Target, the biofilm growth-associated repressor: MNTYSDQDFESMAQALSALSHDNRLRIVHWLAKPEQHFPPQVDGDLVSDGVCVGFITEKIGLKQPTVTNHMKVLQEAGLVKSKRIKNWVFYKLQEDRLRHLLESVHVLTGSKHST

Starting antibody Fv, numbered sequentially along each chain (H: heavy, L: light, target residues unprefixed): VH: EVQLVESGGGLVQPGGSLRLSCAASGFTFSDFAMNWVRQAPGKGLEWVGEIGSKMSKYTTHYAESVKGRFTISRDDSKNSLYLQMNSLKTEDTAVYYCARLGLGNFDTDDPSERMAPWGQGTTVTVSS VL: DIVMTQTPLSLSVTPGQPASISCKSSQSLVNVFGVTDLNWVLQKPGQSPQRLIYEVSKRDSGVPDRFSGSGSGTDFTLKISRVEAEDVGVYYCMQAKDPYTFGQGTKLEIK

Here is the predicted structure of the unmutated complex.
Amino acid sequence: MNTYSDQDFESMAQALSALSHDNRLRIVHWLAKPEQHFPPQVDGDLVSDGVCVGFITEKIGLKQPTVTNHMKVLQEAGLVKSKRIKNWVFYKLQEDRLRHLLESVHVLTGSKHST
Amino acid sequence: EVQLVESGGGLVQPGGSLRLSCAASGFTFSDFAMNWVRQAPGKGLEWVGEIGSKMSKYTTHYAESVKGRFTISRDDSKNSLYLQMNSLKTEDTAVYYCARLGLGNFDTDDPSERMAPWGQGTTVTVSS
Amino acid sequence: DIVMTQTPLSLSVTPGQPASISCKSSQSLVNVFGVTDLNWVLQKPGQSPQRLIYEVSKRDSGVPDRFSGSGSGTDFTLKISRVEAEDVGVYYCMQAKDPYTFGQGTKLEIK
């Protein structure tokens, strides 16, 4: 059994709170397979650089300040990474971090799924 | 540029109290957890404690050696970090550093946001 | 508390030769995101500490590529491929998983 620190519980809680919103789950879903959900970008590559906030805003149909706040919540929880190219901000899902987080939450019950 | 400047060190008797300050500049102070680290003369580094960012609701953590005697606080409107030291012991004699040891609230590829700045230190001497 | 143990505690190296410092933690440093929270910090004589390496192997900006970090779980190594005179100082490993603990330090000297 792994021992979890107070910081581990704080990190898990912050990340789960960040996912506890239907629009943030939609964004995560799109960022997991960006080429399936967004057109090619001019200044950044969808896969290597991420999706610009403008494309996310257009797809989700909310006002850009609302979308920017959703991205801030995901980023502060460690679930997305941002990159600035010129005047544009691009967001990329941290898939490995999300997977490890969900595995850590699963293990809290002492359950372990083997192959 | 990013700077951390400690102040308030001095000579104090065992059992006394002292308050250290750290002035931060060059970054958004409220986004980052802040730390105190000390170094006794001729010894290695010892973490003292941490206060979390605004987003983490300013949670505090302390090394066992200082729990109950030291209190970390911050004032984000003044970009300032504080260490209140009570019931001081001779073992608390050290240079005290203010440091940003962890990442901020944001995960980013910007190298300047991944900096880990340390101050120059302020000396506390606990002696009769 | 997570205990960090460094070996050796003192190291004397001829300029141009390699150096290696070992660090062992009392528990795994892998956090809930799968990130290994092991850093290396250098304190040069008369200076404040400075971080060299974060997340086991990632160099901070401005750190020469002759510095490399490796390891996993509980066992970590800092290597300097060719020691230079400016590399003198005390090297600390630091865990950042549960808040922070430093190793004892390794003093690097030029002989």

Every structure and change in binding described here is predicted, not measured.

## Mutant 1

L:V32N/L:G34S ranks worse than the starting design. L:V32, in CDR-L1, originally nestles against target Y4, D8, M12 and S104, while its backbone hydrogen-bonds to L101 and S104. L:G34 only grazes H100. The mutant cannot be placed reliably, so its contacts are unknown. A polar amide may suit valine's partly hydrophobic niche poorly, though replacing glycine could also strain the loop.

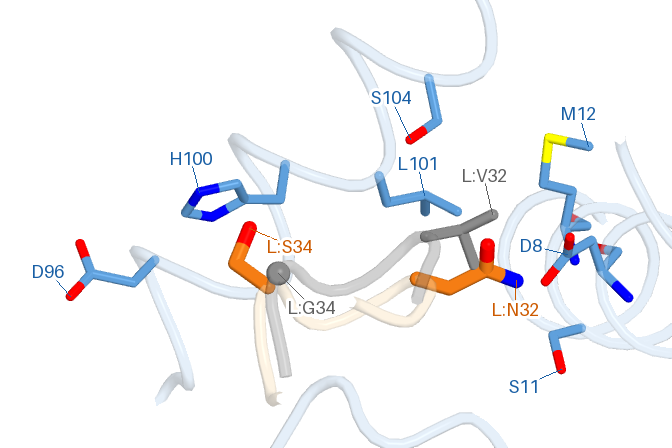
L:V32N/L:G34S is overlaid on the earlier pose near target M12, H100 and L101, with old side chains gray, new ones orange and target residues blue. Here and below, any dashes link polar atoms that lie close in one sampled model; the text follows the consensus of the predictions, so the two can differ.

## Mutant 2

With H:D109Q/L:A96N, the design ranks worse and has no dependable pose. H:D109, in CDR-H3, normally forms a salt bridge with target K81 and pairs with the backbone of S82, whereas L:A96 in CDR-L3 hardly reaches Q7. Neutral glutamine cannot keep the salt bridge, a plausible cost that is not separated from the light-chain change.

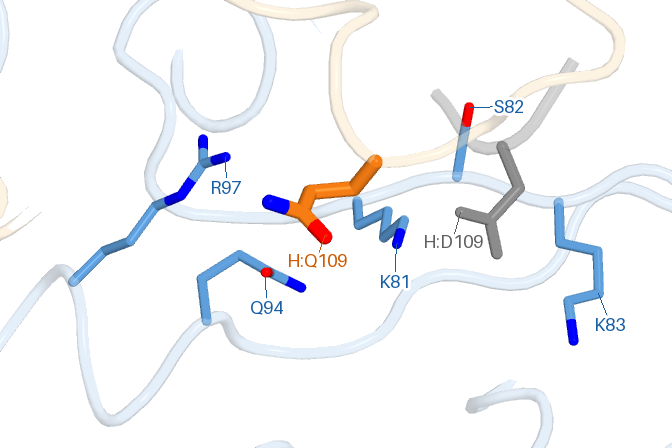
H:D109Q is superimposed on the earlier pose beside target K81, S82 and K83.

## Mutant 3

H:N105L/L:V32N ranks worse than the start. H:N105 in CDR-H3 only brushes target Q75 and E76, and the model leaves the new contacts unresolved. Both mutants carrying L:V32N fall behind, which suggests that valine's packing matters, although neither changes it alone.

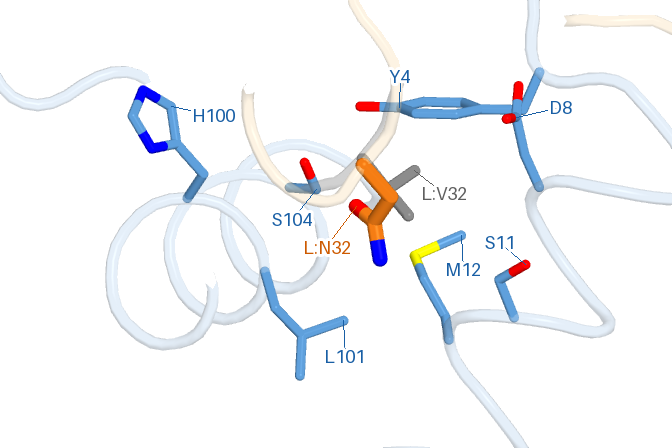
L:V32N is laid onto the earlier pose among target Y4, D8, M12 and S104.

## Mutant 4

The single substitution L:F33P ranks worse. The phenylalanine in CDR-L1 rests against target A15, R97 and L101, but the proline version yields no trustworthy placement. Proline removes a broad nonpolar surface and restricts the backbone, so it may also disturb the hydrogen bonds of neighboring L:V32.

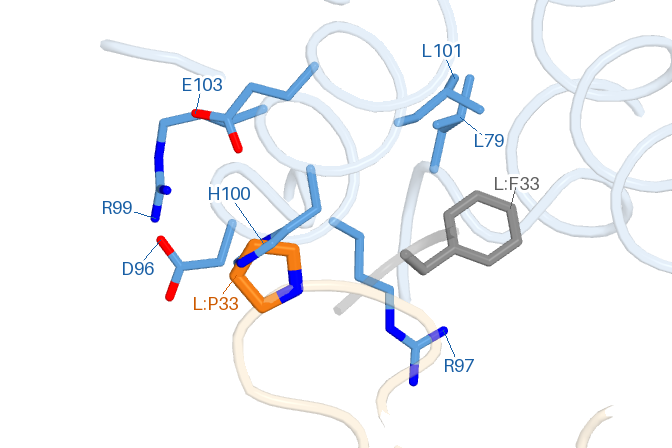
L:F33P is set onto the earlier pose near target R97, H100 and L101.

## Mutant 5

H:N105R ranks far better and becomes the running best. Where asparagine only skimmed target Q75 and E76, arginine hydrogen-bonds to S11 on a target helix. The backbone of L:A96 also gains a hydrogen bond to Q7. The long, polar side chain seems to reach a partner that asparagine missed in the starting pose.

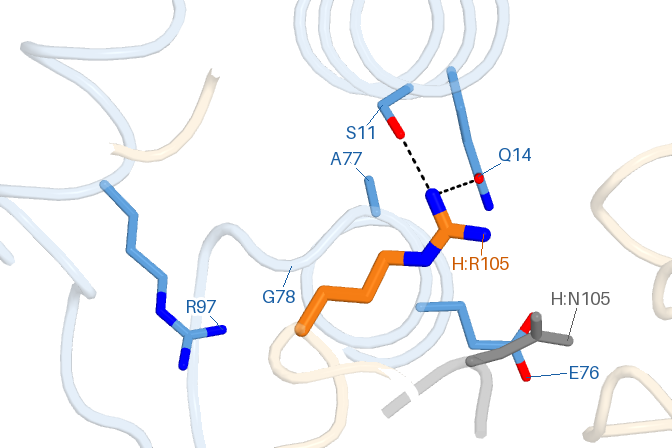
H:N105R appears near target S11, Q14 and E76, with the old binder laid onto the new pose.

## Mutant 6

Adding H:E113N/L:K97H makes the design rank far worse. H:E113 in CDR-H3 has little contact with target Q75, but L:K97 in CDR-L3 makes a salt bridge with D8 and a backbone hydrogen bond to Q7. The new arrangement is uncertain. Histidine is shorter than lysine and mostly uncharged, so a lost ion pair is a reasonable suspect.

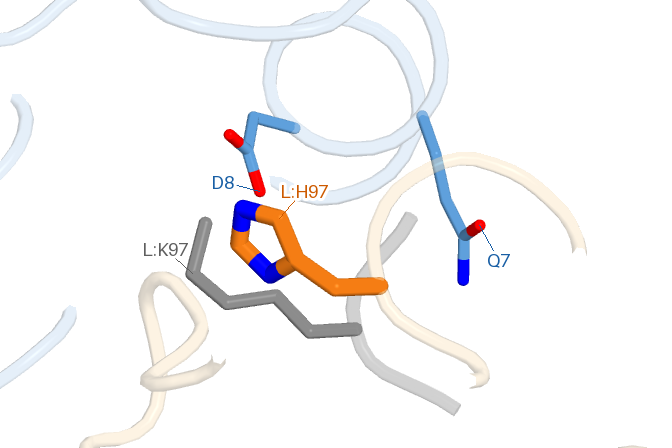
L:K97H is shown with target Q7 and D8.

## Mutant 7

H:R105N/H:D107Q ranks better and is carried forward. In CDR-H3, H:D107 had salt bridges to target K81 and R97. Glutamine instead lies against those residues and G78, and makes backbone hydrogen bonds with Q75 and S82. The restored H:N105 now hydrogen-bonds to S11 and Q14, touches A77 and pairs with the G78 backbone. Meanwhile, L:V35 and L:E55 lose their contacts with R97.

Because H:N105 is back, this design differs from the start only by H:D107Q, which therefore accounts for the gain over the start. Glutamine may let the whole loop seat more favorably.

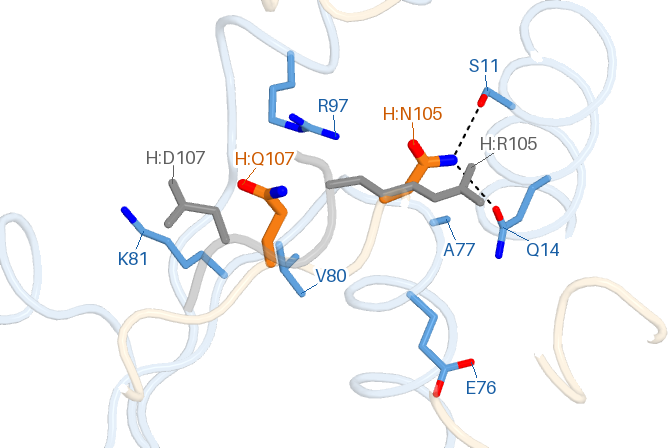
H:R105N/H:D107Q is drawn with target S11, Q14, K81 and R97.

## Mutant 8

L:V32L/L:F33I ranks far worse than the running best. The original pair fits against target Y4, D8, M12, R97, L101 and S104, and no convincing pose emerges for the replacements. Both remain hydrophobic, so this patch probably selects for shape too: leucine adds bulk, and isoleucine swaps a flat ring for a branched chain.

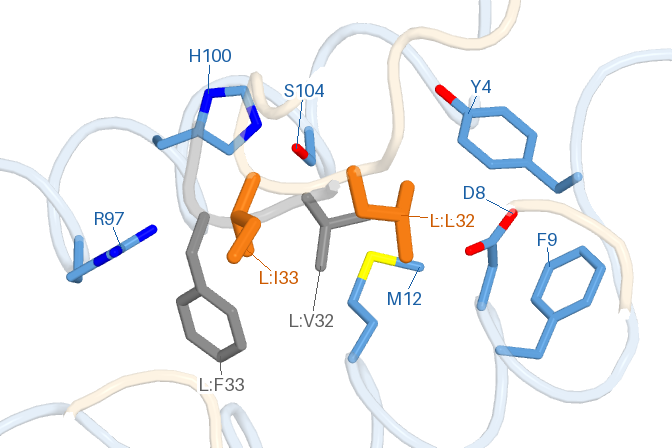
L:V32L/L:F33I is shown among target Y4, M12, R97 and S104.

## Mutant 9

The pair H:N105S/L:D98N ranks worse. Serine keeps the contacts with target A77 and G78 but loses the hydrogen bonds to S11 and Q14. In CDR-L3, L:N98 touches S5 as aspartate did. Backbone bonds also disappear between H:Q107 and Q75, and from L:A96 and L:K97 to Q7. Serine may simply be too short, though the altered light-chain charge could contribute.

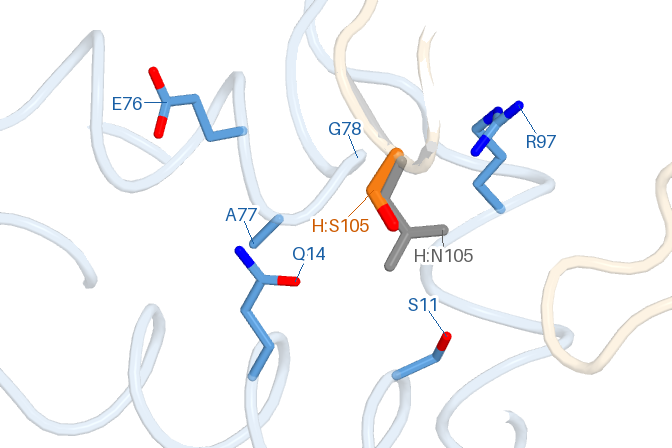
H:N105S is pictured with target S11, Q14, A77 and G78.

## Mutant 10

H:M55F/L:A96Y ranks about the same and is not kept. In CDR-H2, phenylalanine retains methionine's packing against target V73 and E76 and adds K72. L:Y96 preserves the backbone bond to Q7. H:Q107 gains a hydrogen bond to R97 but loses one to Q75, H:N105 loses its bond to Q14, and H:D31 no longer sits near the like-charged E76. These changes may roughly cancel.

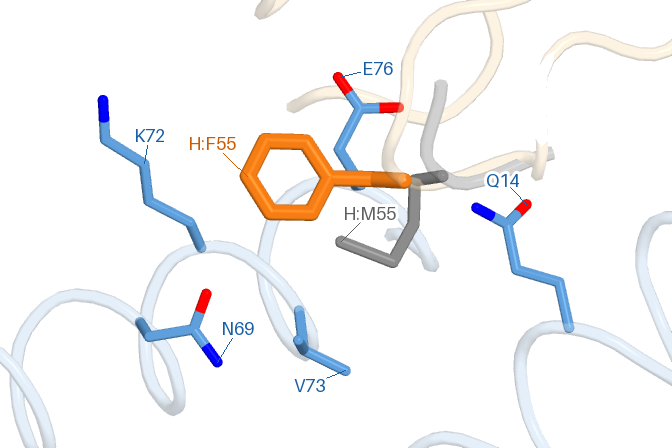
H:M55F is drawn beside target K72, V73 and E76.

## Mutant 11

With H:D31W/H:T108E, the design ranks worse. Tryptophan in CDR-H1 still touches target K72 but gives up aspartate's salt bridge to it. In CDR-H3, glutamate keeps threonine's hydrogen bond to S82 and adds one to Q75. H:D109 gains a salt bridge with K83, while H:Q107 loses its backbone pairing with S82. The added contacts apparently do not repay the losses.

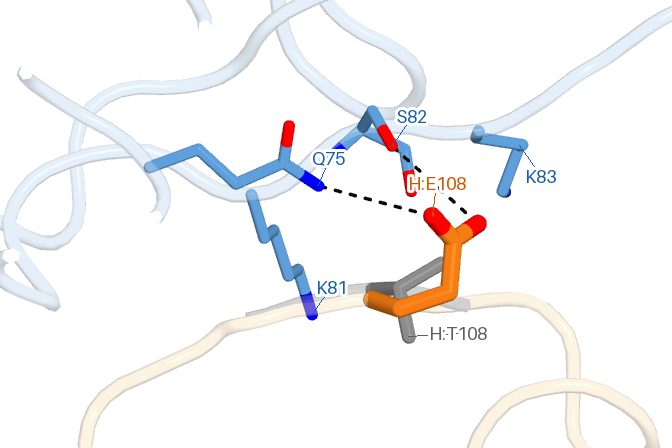
H:T108E appears with target Q75, K81, S82 and K83.

## Mutant 12

H:D31K/H:D109R ranks far worse. The two aspartates form salt bridges with target K72 and K81, respectively, and both substitutions reverse the charge. Repulsion from those lysines is a natural explanation, but the mutant cannot be positioned with confidence and neither change is isolated.

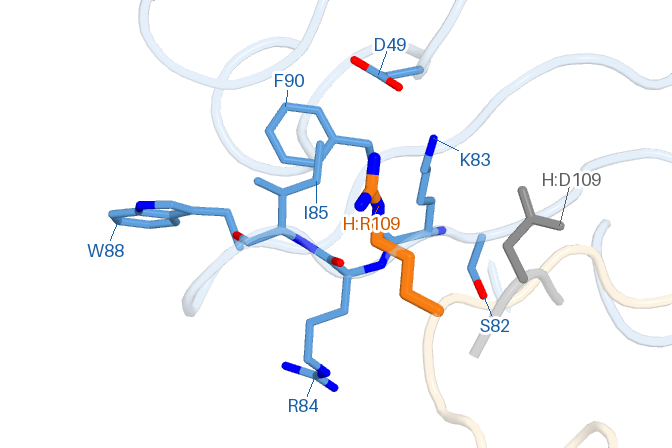
H:D109R is overlaid on the earlier pose near target S82, K83 and R84.

## Mutant 13

Combining H:D31K/L:K97S gives a design that ranks far worse. H:K31 lacks the salt bridge to target K72 and scarcely meets E76. L:S97 lacks the bridge to D8, and its backbone bonds to S5 instead of Q7. L:F33 gains contact with A15, while H:Q107 loses a backbone bond to Q75. Breaking ion pairs on both chains probably explains the drop.

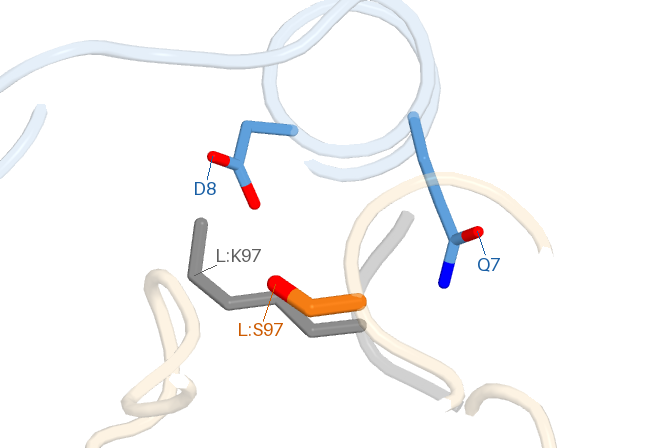
L:K97S is shown beside target Q7 and D8.

## Mutant 14

H:S56K/H:S112E ranks better, and both substitutions join the running best. Neither serine had a consistent target contact. H:K56 in CDR-H2 now leans against Q14, while H:E112 in CDR-H3 still has no steady partner on the target. Lysine's reach may help, but the contacts do not establish which change is responsible.

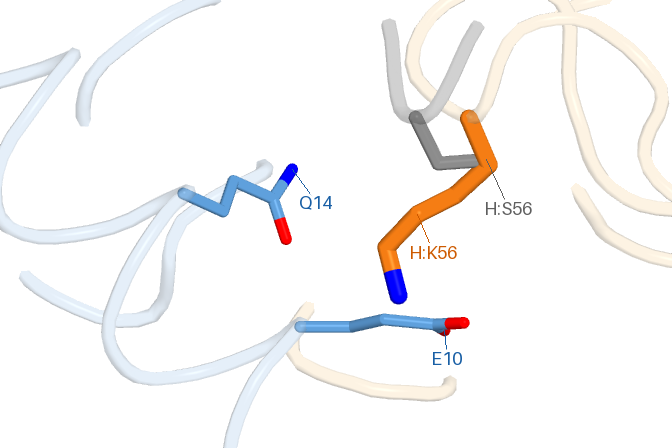
H:S56K is pictured with target E10 and Q14.

## Mutant 15

On this background, H:D110Y ranks worse. The CDR-H3 aspartate forms a salt bridge with R84 on a target strand, whereas tyrosine only rests against that residue. This mutant alone cannot distinguish the cost of losing the charge from that of adding a bulky ring.

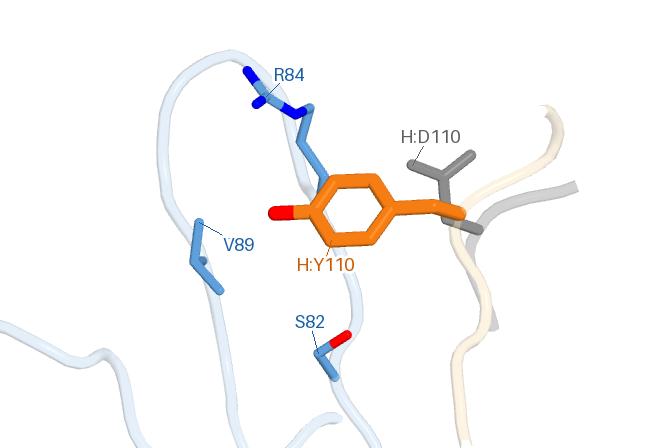
H:D110Y is drawn near target S82, R84 and V89.

## Mutant 16

H:D110N ranks better and is kept. Asparagine also gives up the salt bridge, but it contacts target K83 and hydrogen-bonds to the backbone of R84. The gain comes even though H:Q107 loses its backbone pairing with S82. Charge therefore seems dispensable here, and a compact amide probably suits the strand better than tyrosine's ring.

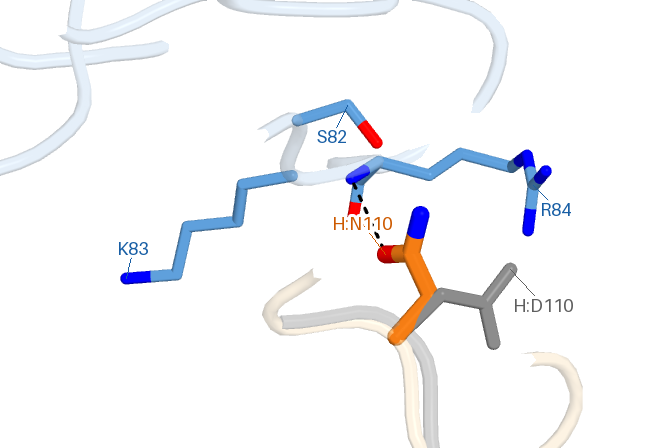
H:D110N is shown with target S82, K83 and R84.

## What the predictions favor

The best design overall carries H:S56K/H:D107Q/H:D110N/H:S112E, ranks far better than the start and has a confidently predicted interface: VH: EVQLVESGGGLVQPGGSLRLSCAASGFTFSDFAMNWVRQAPGKGLEWVGEIGSKMKKYTTHYAESVKGRFTISRDDSKNSLYLQMNSLKTEDTAVYYCARLGLGNFQTDNPEERMAPWGQGTTVTVSS VL: DIVMTQTPLSLSVTPGQPASISCKSSQSLVNVFGVTDLNWVLQKPGQSPQRLIYEVSKRDSGVPDRFSGSGSGTDFTLKISRVEAEDVGVYYCMQAKDPYTFGQGTKLEIK

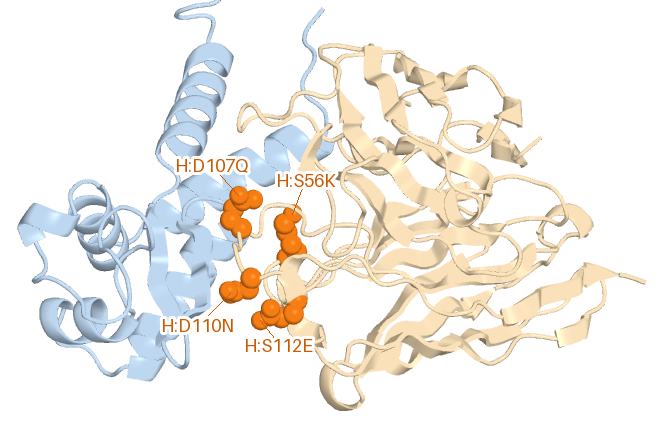
The final complex shows the target in pale blue and the binder in pale orange, with side chains that differ from the start as orange spheres.

The predictions favor a CDR-H3 that follows the target from Q75 to R84, using neutral amides and backbone hydrogen bonds. H:N105 reaches S11 and Q14, H:Q107 lies against G78, K81 and R97, and H:N110 bonds to the R84 backbone. The gains from H:Q107 and H:N110 are the most clearly isolated. H:F106 and H:M55 add nonpolar packing around E76, while H:K56 and H:E112 are supported only as a pair.

On the light chain, the preferred combination is small, branched L:V32 beside aromatic L:F33, covering the helical patch around M12 and L101. The models also favor retaining acidic H:D31 and H:D109 opposite K72 and K81, and basic L:K97 opposite D8, although that evidence comes from paired substitutions.

For predicted binding, avoid removing or reversing those charges, reshaping the CDR-L1 pair, shortening H:N105 or replacing H:N110 with a bulky ring. Judge each salt bridge separately, since amides outrank the charge-paired aspartates at heavy-chain positions 107 and 110.